A minibinder against a bacterial lipocalin-like protein

The surface our binder covers is a stretch of beta strands with neighbouring loops, on a bacterial lipocalin-like domain-containing protein. The binder has 67 residues and faces it with its first and third helices. Every structure and every change in binding here comes from a prediction model, with nothing measured at the bench.

The target: MKKWFLVCLIFVTPLALADGHGDLGLEKRQPDAPMNVTSVVLGEDVTSVSAEGDMEGYGKVYVTYHLSYNAARTGGTVDGQGRGFTPDGYASGRFQGFWELVDGVVVMRNVVNITDNTMNLDVIKFNPLTRELVVQAYILK

The starting binder: DIVSLFIKVVSLMQMLQNGSDPEKIEEAIEKFEEEVEEARENDPSMTEEDYENVMFFVKGFRDPLKQ

Structure prediction before any mutation:
């Protein structure tokens, strides 16, 4: 049995310009951020995934996602925290959302509250076979 | 608009965390889903990706084993 794997997720920008403006979705907070997964801790009720990487505007970021399981164990809730560090200071975020398994990839969608009073929608794709984890951050406020 | 819908997602999550009356939570989820569908039909700025992202949260709220 061969598994599909996502290789090179480049994205087609959806700047479909049929028009002036009616087709635009949420604006990106920063470019997509590939992250290095530093641990995957399996628990009976929760799997915790920690990662680190650079995110424009936040500096060096450390994040932990706590994934709770639904009955089918193919999805559930997410909560967690992230911290970003720059020479001039730091930022902190707390988030909550949901996850599901889509073609072997863990997809999370989290609403993130940042200590500077901004908010993002984060879409995270984590491939457990390759350890690739990418954060796509969109502006909410 | 889509931003206001995601702000309401945050409010719904807080209702669940605060242990609000289950009947009020269910009513709020139903009302929210109606707003999302209305926006999908009537708000030309809402993309298919926006709709999918918001409906992902609606699905999550309705899974009784998650909430």
């Amino acid at each position: 049995m061969k598994k599909w794997f996502l290789v090179c997720l480049i994205f087609v920008t959806p700047l479909a310009l049929a028009d002036g403006h009616g087709d635009l979705g949420l604006e990106k907070r920063q470019p997509d951020a590939p992250m290095n997964v530093t641990s995957v801790v399996l628990g009976e009720d929760v799997t915790s995934v920690s990662a680190e990487g650079d995110m424009e505007g936040y500096g060096k970021v450390y994040v932990t996602y706590h994934l709770s399981y639904n009955a089918a164990r193919t999805g559930g809730t997410v909560d967690g925290q992230g911290r970003g560090f720059t020479p001039d200071g730091y930022a902190s975020g707390r988030f909550q959302g949901f996850w599901e398994l889509v073609d072997g990839v863990v997809v999370m969608r989290n609403v993130v509250n940042i200590t500077d009073n901004t908010m993002n929608l984060d879409v995270i794709k984590f491939n457990p076979l390759t350890r690739e984890l990418v954060v796509q951050a969109y502006i909410l406020k | 608009d889509i931003v206001s819908l995601f702000i309401k997602v945050v409010s719904l999550m807080q209702m669940l965390q605060n242990g609000s009356d289950p009947e009020k939570i269910e009513e709020a989820i139903e009302k929210f889903e109606e707003e999302v569908e209305e926006a999908r039909e009537n708000d030309p700025s809402m993309t298919e990706e926006d709709y999918e992202n918001v409906m992902f949260f609606v699905k999550g709220f309705r899974d009784p084993l998650k909430q």

Mutations are always in the binder, and each round is compared with the current lead, initially the starting design.

Round 1. Phe61His is less likely to bind, by the model. In helix 3, Phe61 rests against target Phe98. With the smaller, more polar histidine, the model cannot place the binder reliably, so we cannot say which contacts change.

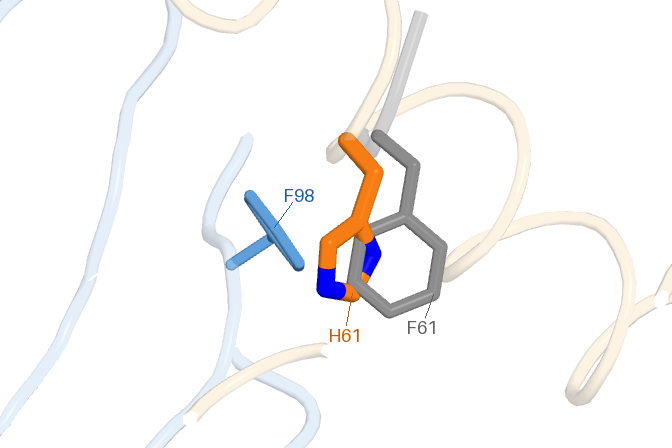
Phe61His beside target Phe98, with the old side chain gray, the new one orange and target residues blue. Here and below, any dashes link polar atoms that lie close in one sampled model; the text counts only contacts that most of the models share.

Round 2. With Met13Phe + Gln17Asn, predicted affinity increases sharply. In helix 1, Met13 lies over target Gln96 and Gly97, and phenylalanine extends that reach to Phe98 and Val111. Glycine, having no side chain, plausibly leaves room for a flat ring. Asn17 also hydrogen-bonds to target Gln96, which Gln17 only grazes. Either mutation could be responsible, and both enter the current lead.

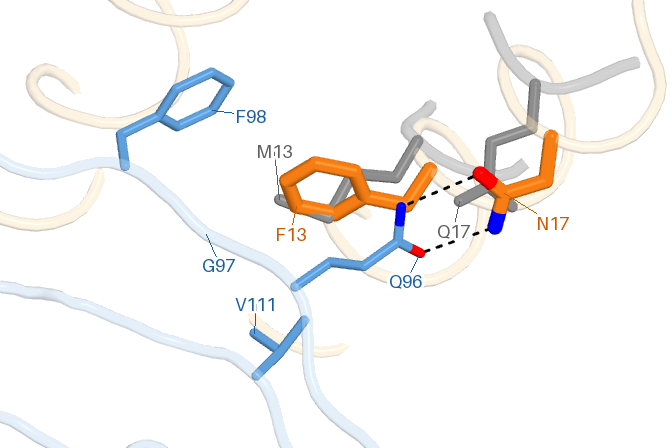
Met13Phe + Gln17Asn with target Gln96, Gly97, Phe98 and Val111.

Round 3. Phe57Thr badly underperforms in silico. From helix 3, Phe57 nestles among target Phe98, Arg109 and Leu121. The variant has no dependable binding position, probably because a small polar side chain cannot fill this largely hydrophobic space.

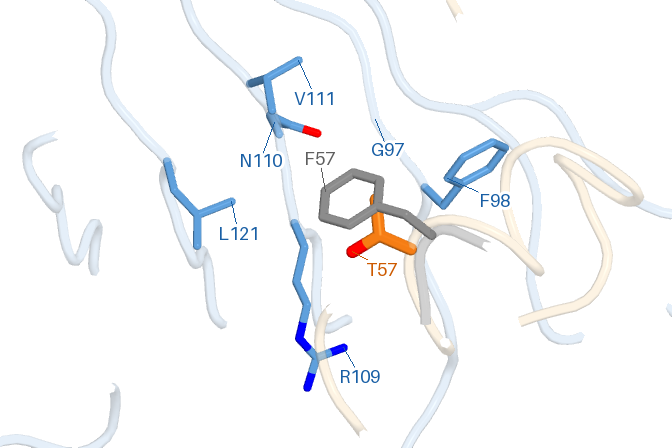
Phe57Thr laid onto the earlier design's pose, near target Phe98, Arg109, Val111 and Leu121.

Round 4. Glu49His + Asn53Ser leaves predicted affinity essentially unchanged. Histidine removes a negative charge near target Asp23, but only brushes the loop that Glu49 leans on. Ser53, also in helix 3, loses asparagine's hydrogen bond to target Arg109 and most of its contact with Leu24. Relieved repulsion may offset lost contact, and neither mutation is kept.

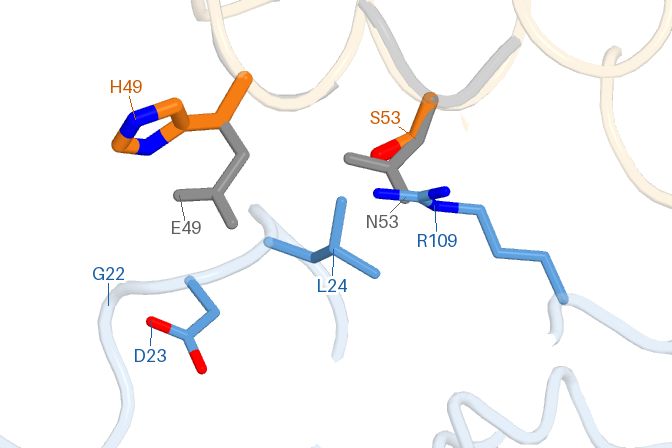
Glu49His + Asn53Ser with target Gly22, Asp23, Leu24 and Arg109.

Round 5. For Asn17Tyr + Glu49Trp, the predicted effect is strongly negative. Tyrosine gives up the hydrogen bond to target Gln96, while tryptophan meets the same target residues as glutamate, Asp23 and Leu24. The lost bond may matter, though either bulky ring could be a poor fit.

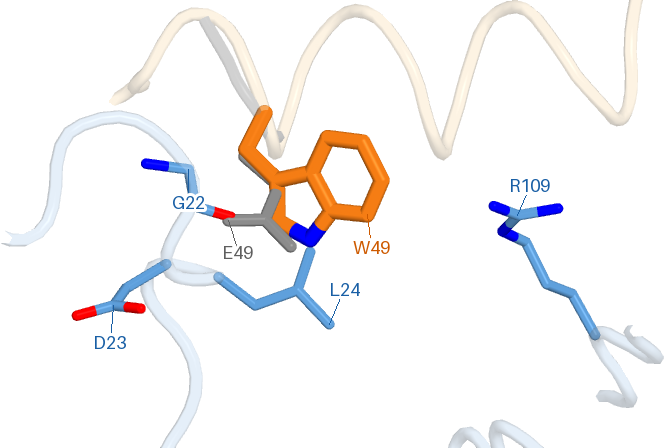
Glu49Trp with target Gly22, Asp23, Leu24 and Arg109.

Round 6. Val3Pro outperforms the current lead in silico. Valine contacts target Leu140, whereas proline reaches both Leu140 and Leu26, and binder Ile7 gains contact with target Met119 and Lys141. Proline is well tolerated in a helix's first turn, and its compact ring seems to suit these leucines. We carry it forward.

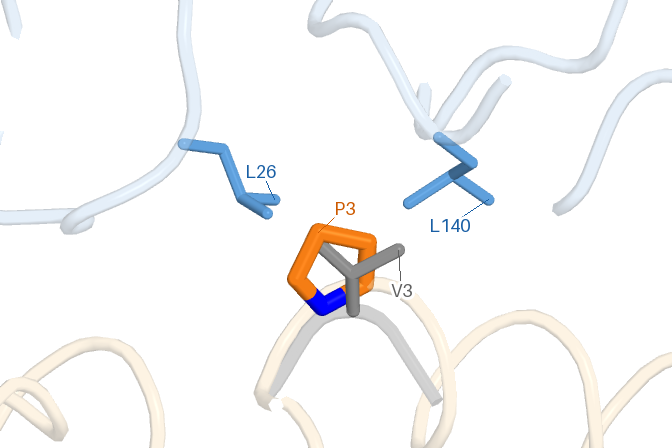
Val3Pro with target Leu26 and Leu140.

Round 7. Asn53Ser + Pro64Thr is more likely to bind, by the model. This time Ser53 keeps the hydrogen bond to target Arg109, although it leaves Leu24, and binder Glu49 forms a salt bridge with that arginine. Thr64 lightly touches target Thr77 and Phe98, where proline makes no lasting contact, and removing proline may also steady the end of helix 3. We cannot divide the credit, and both join the current lead.

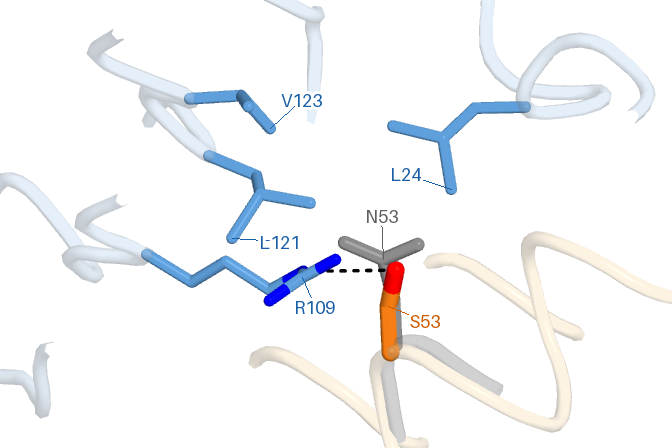
Asn53Ser with target Leu24, Arg109, Leu121 and Val123.

Round 8. Predicted affinity decreases steeply with Pro3Gln + Phe13Thr. Gln3 stays against target Leu26 and trades nonpolar contact with Leu140 for a hydrogen bond to its backbone. Thr13 retains target Gln96 but loses Gly97 and Phe98, and binder Ile7 slips off target Met119 and Lys141. Helix 1 apparently misses its nonpolar contacts, at one position or both.

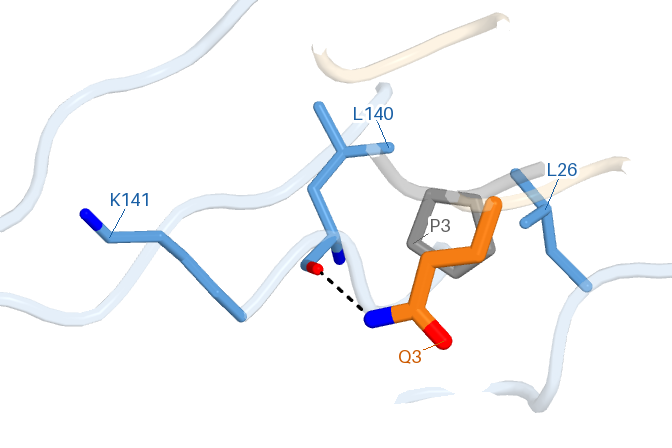
Pro3Gln with target Leu26, Leu140 and Lys141.

Round 9. Ile2Asn + Glu49Ser underperforms in silico. Ile2 only skims target Leu26, and asparagine has no stable partner. Ser49 hydrogen-bonds to the backbone of target Gly22, but gives up Asp23, Leu24 and the salt bridge to Arg109. That may be a poor exchange, although binder Pro3 and Phe6 also lose target Leu140.

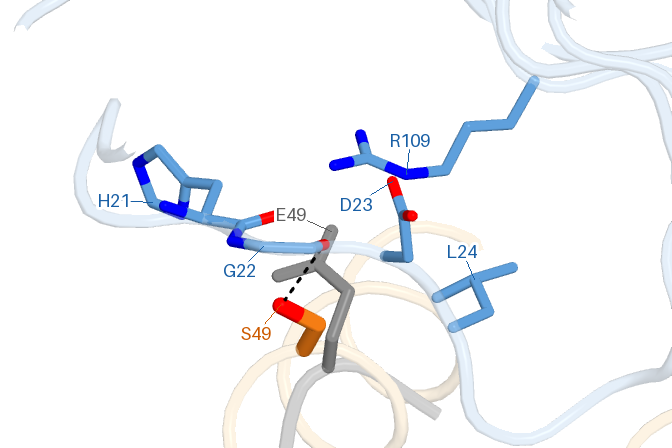
Glu49Ser with target Gly22, Asp23, Leu24 and Arg109.

Round 10. Phe6Leu + Ile7Leu is far less likely to bind, by the model. In helix 1, Phe6 spans target Leu26, Leu121 and Leu140, and leucine falls short of Leu26. Ile7 sits against target Met119, Leu140 and Lys141, while Leu7 merely grazes Met119 and Leu140. Both replacements are hydrophobic, so size and shape appear to matter here.

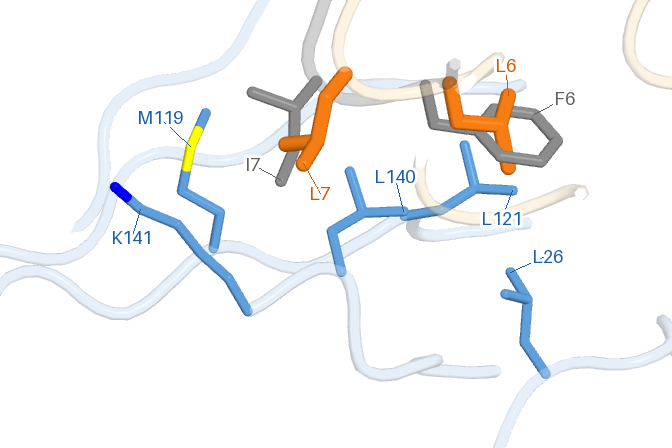
Phe6Leu + Ile7Leu with target Leu26, Met119, Leu121, Leu140 and Lys141.

Round 11. The predicted effect of Phe13Leu + Phe61Gln is negative. Leu13 keeps target Gln96 and Phe98 but no longer covers Gly97. Gln61 still meets target Phe98, now with an amide in place of a ring. Losing either flat aromatic face could account for the decline.

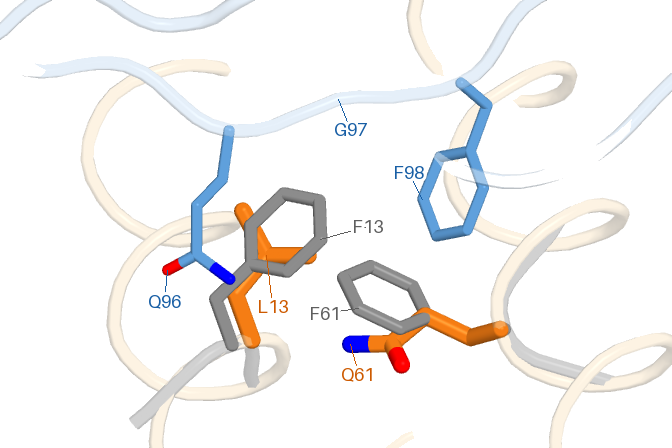
Phe13Leu + Phe61Gln with target Gln96, Gly97 and Phe98.

Round 12. With Gly60Thr + Thr64Asn, predicted affinity decreases greatly. Thr60 presses against target Phe98, which glycine hardly reaches, and Asn64 retains only a faint contact with target Thr77. Further back along helix 3, Asp50 loses target Leu24 and Phe56 loses target Arg109. Added bulk at position 60 may displace the helix, but neither mutation is tested alone.

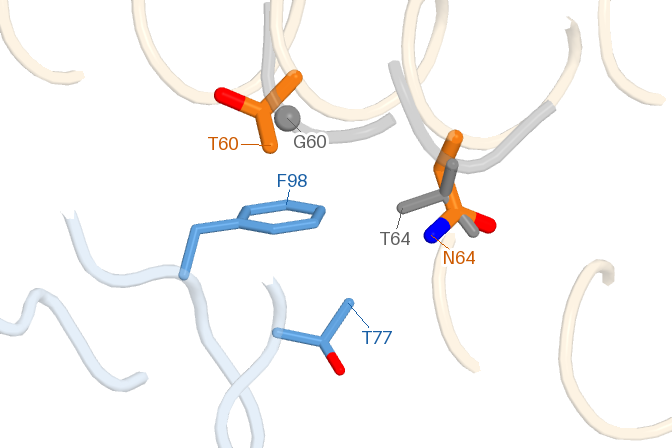
Gly60Thr + Thr64Asn with target Thr77 and Phe98.

Round 13. Ile7Val + Phe61His performs on a par with the current lead in silico. The shorter valine keeps target Met119 while losing Leu140 and Lys141, and His61 stays against target Phe98. Histidine is costly in round 1, so perhaps the improved interface now tolerates it, though the contacts do not settle this. The current lead stays.

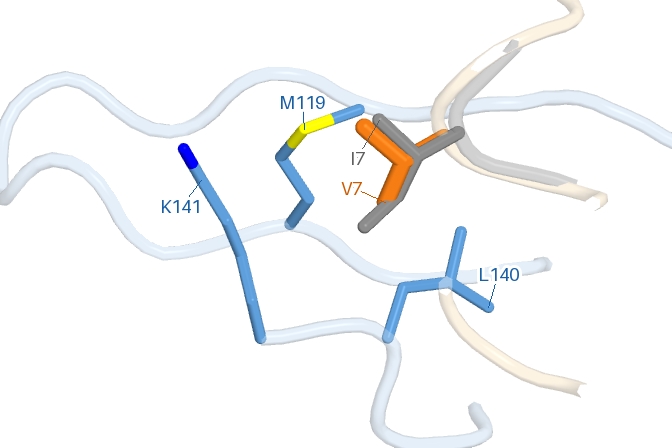
Ile7Val with target Met119, Leu140 and Lys141.

Round 14. Phe13Ile is less likely to bind, by the model. Isoleucine holds on to target Gln96 but loses Gly97 and Phe98. This lone mutation shows that phenylalanine itself contributes to the prediction, presumably because its ring covers the strand better than a branched side chain does.

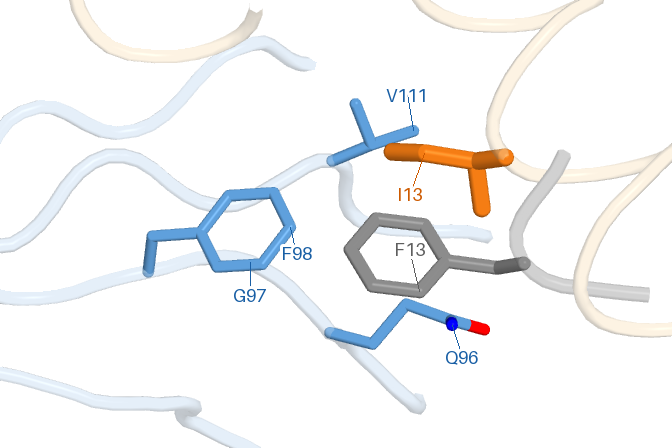
Phe13Ile with target Gln96, Gly97, Phe98 and Val111.

Round 15. For Ile7Tyr, the predicted effect is negative. Tyrosine keeps target Lys141 but leaves Met119 and Leu140, and binder Pro3 loses Leu140 too. Since valine also drops contacts here with no net cost in its pair, the trouble may be a large ring shifting helix 1.

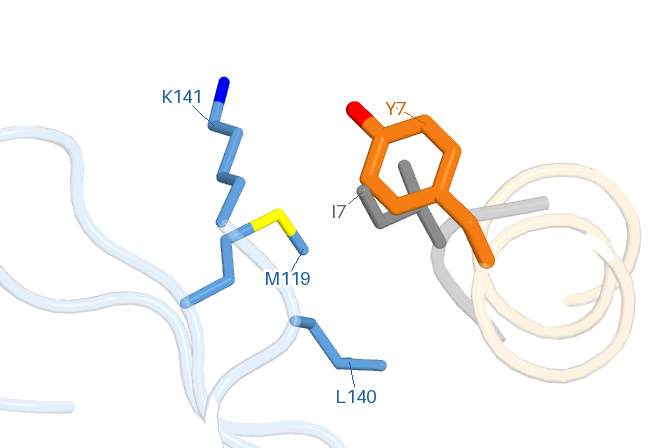
Ile7Tyr with target Met119, Leu140 and Lys141.

Round 16. Asn17Asp + Asn18Ala has a neutral predicted effect. Aspartate, much like asparagine in shape, preserves the hydrogen bond to target Gln96. Neither residue at position 18 engages the target consistently, so the interface changes little, and neither mutation is adopted.

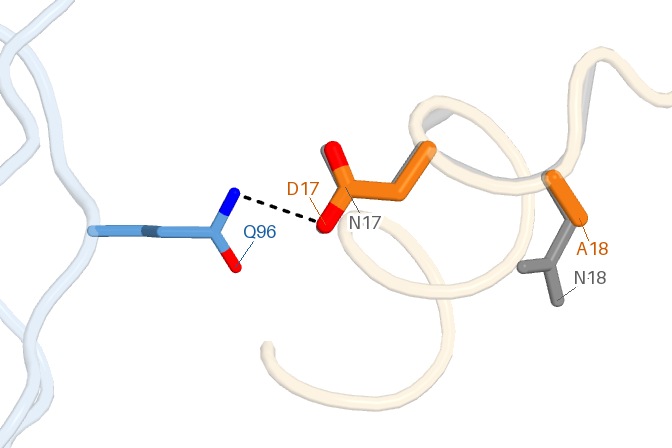
Asn17Asp + Asn18Ala with target Gln96.

The best design is therefore the one from round 7, carrying Val3Pro + Met13Phe + Gln17Asn + Asn53Ser + Pro64Thr. The model is confident of its interface and finds it far more likely to bind than the starting design.

Its sequence: DIPSLFIKVVSLFQMLNNGSDPEKIEEAIEKFEEEVEEARENDPSMTEEDYESVMFFVKGFRDTLKQ

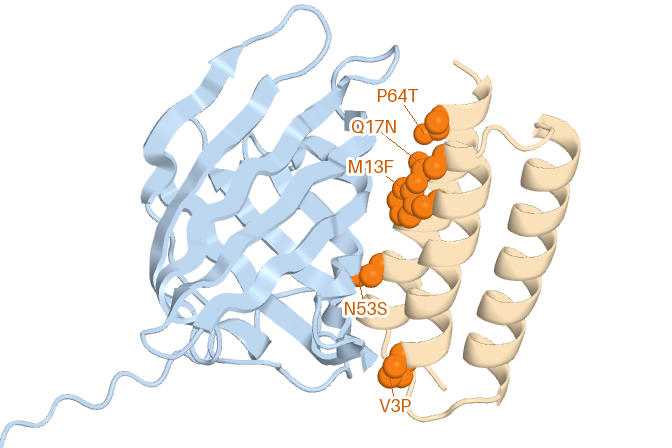
The whole final complex, with the target pale blue, the binder pale orange and side chains that differ from the start as orange spheres.

So what does this target want? The predictions favor aromatic rings over its strands: binder Phe13 across target Gln96, Gly97 and Phe98, and binder Phe57 among target Phe98, Arg109, Val111 and Leu121. Binder Phe56, never varied, lies alongside, while position 61 can accept histidine in one setting. Over the target patch of Leu26, Met119, Leu121 and Leu140, they favor binder Pro3, Phe6 and a beta-branched hydrophobic residue at position 7.

Around this core, they favor short polar partners: asparagine or aspartate at binder position 17 for target Gln96, and Ser53 together with Glu49 for target Arg109, in a design that also has Thr64. They argue against giving up the rings at binder positions 13 and 57 or putting tyrosine at 7. With the caution that paired mutations require, they also discourage leucines at 6 and 7, large rings at 17 and 49, and added bulk at 60.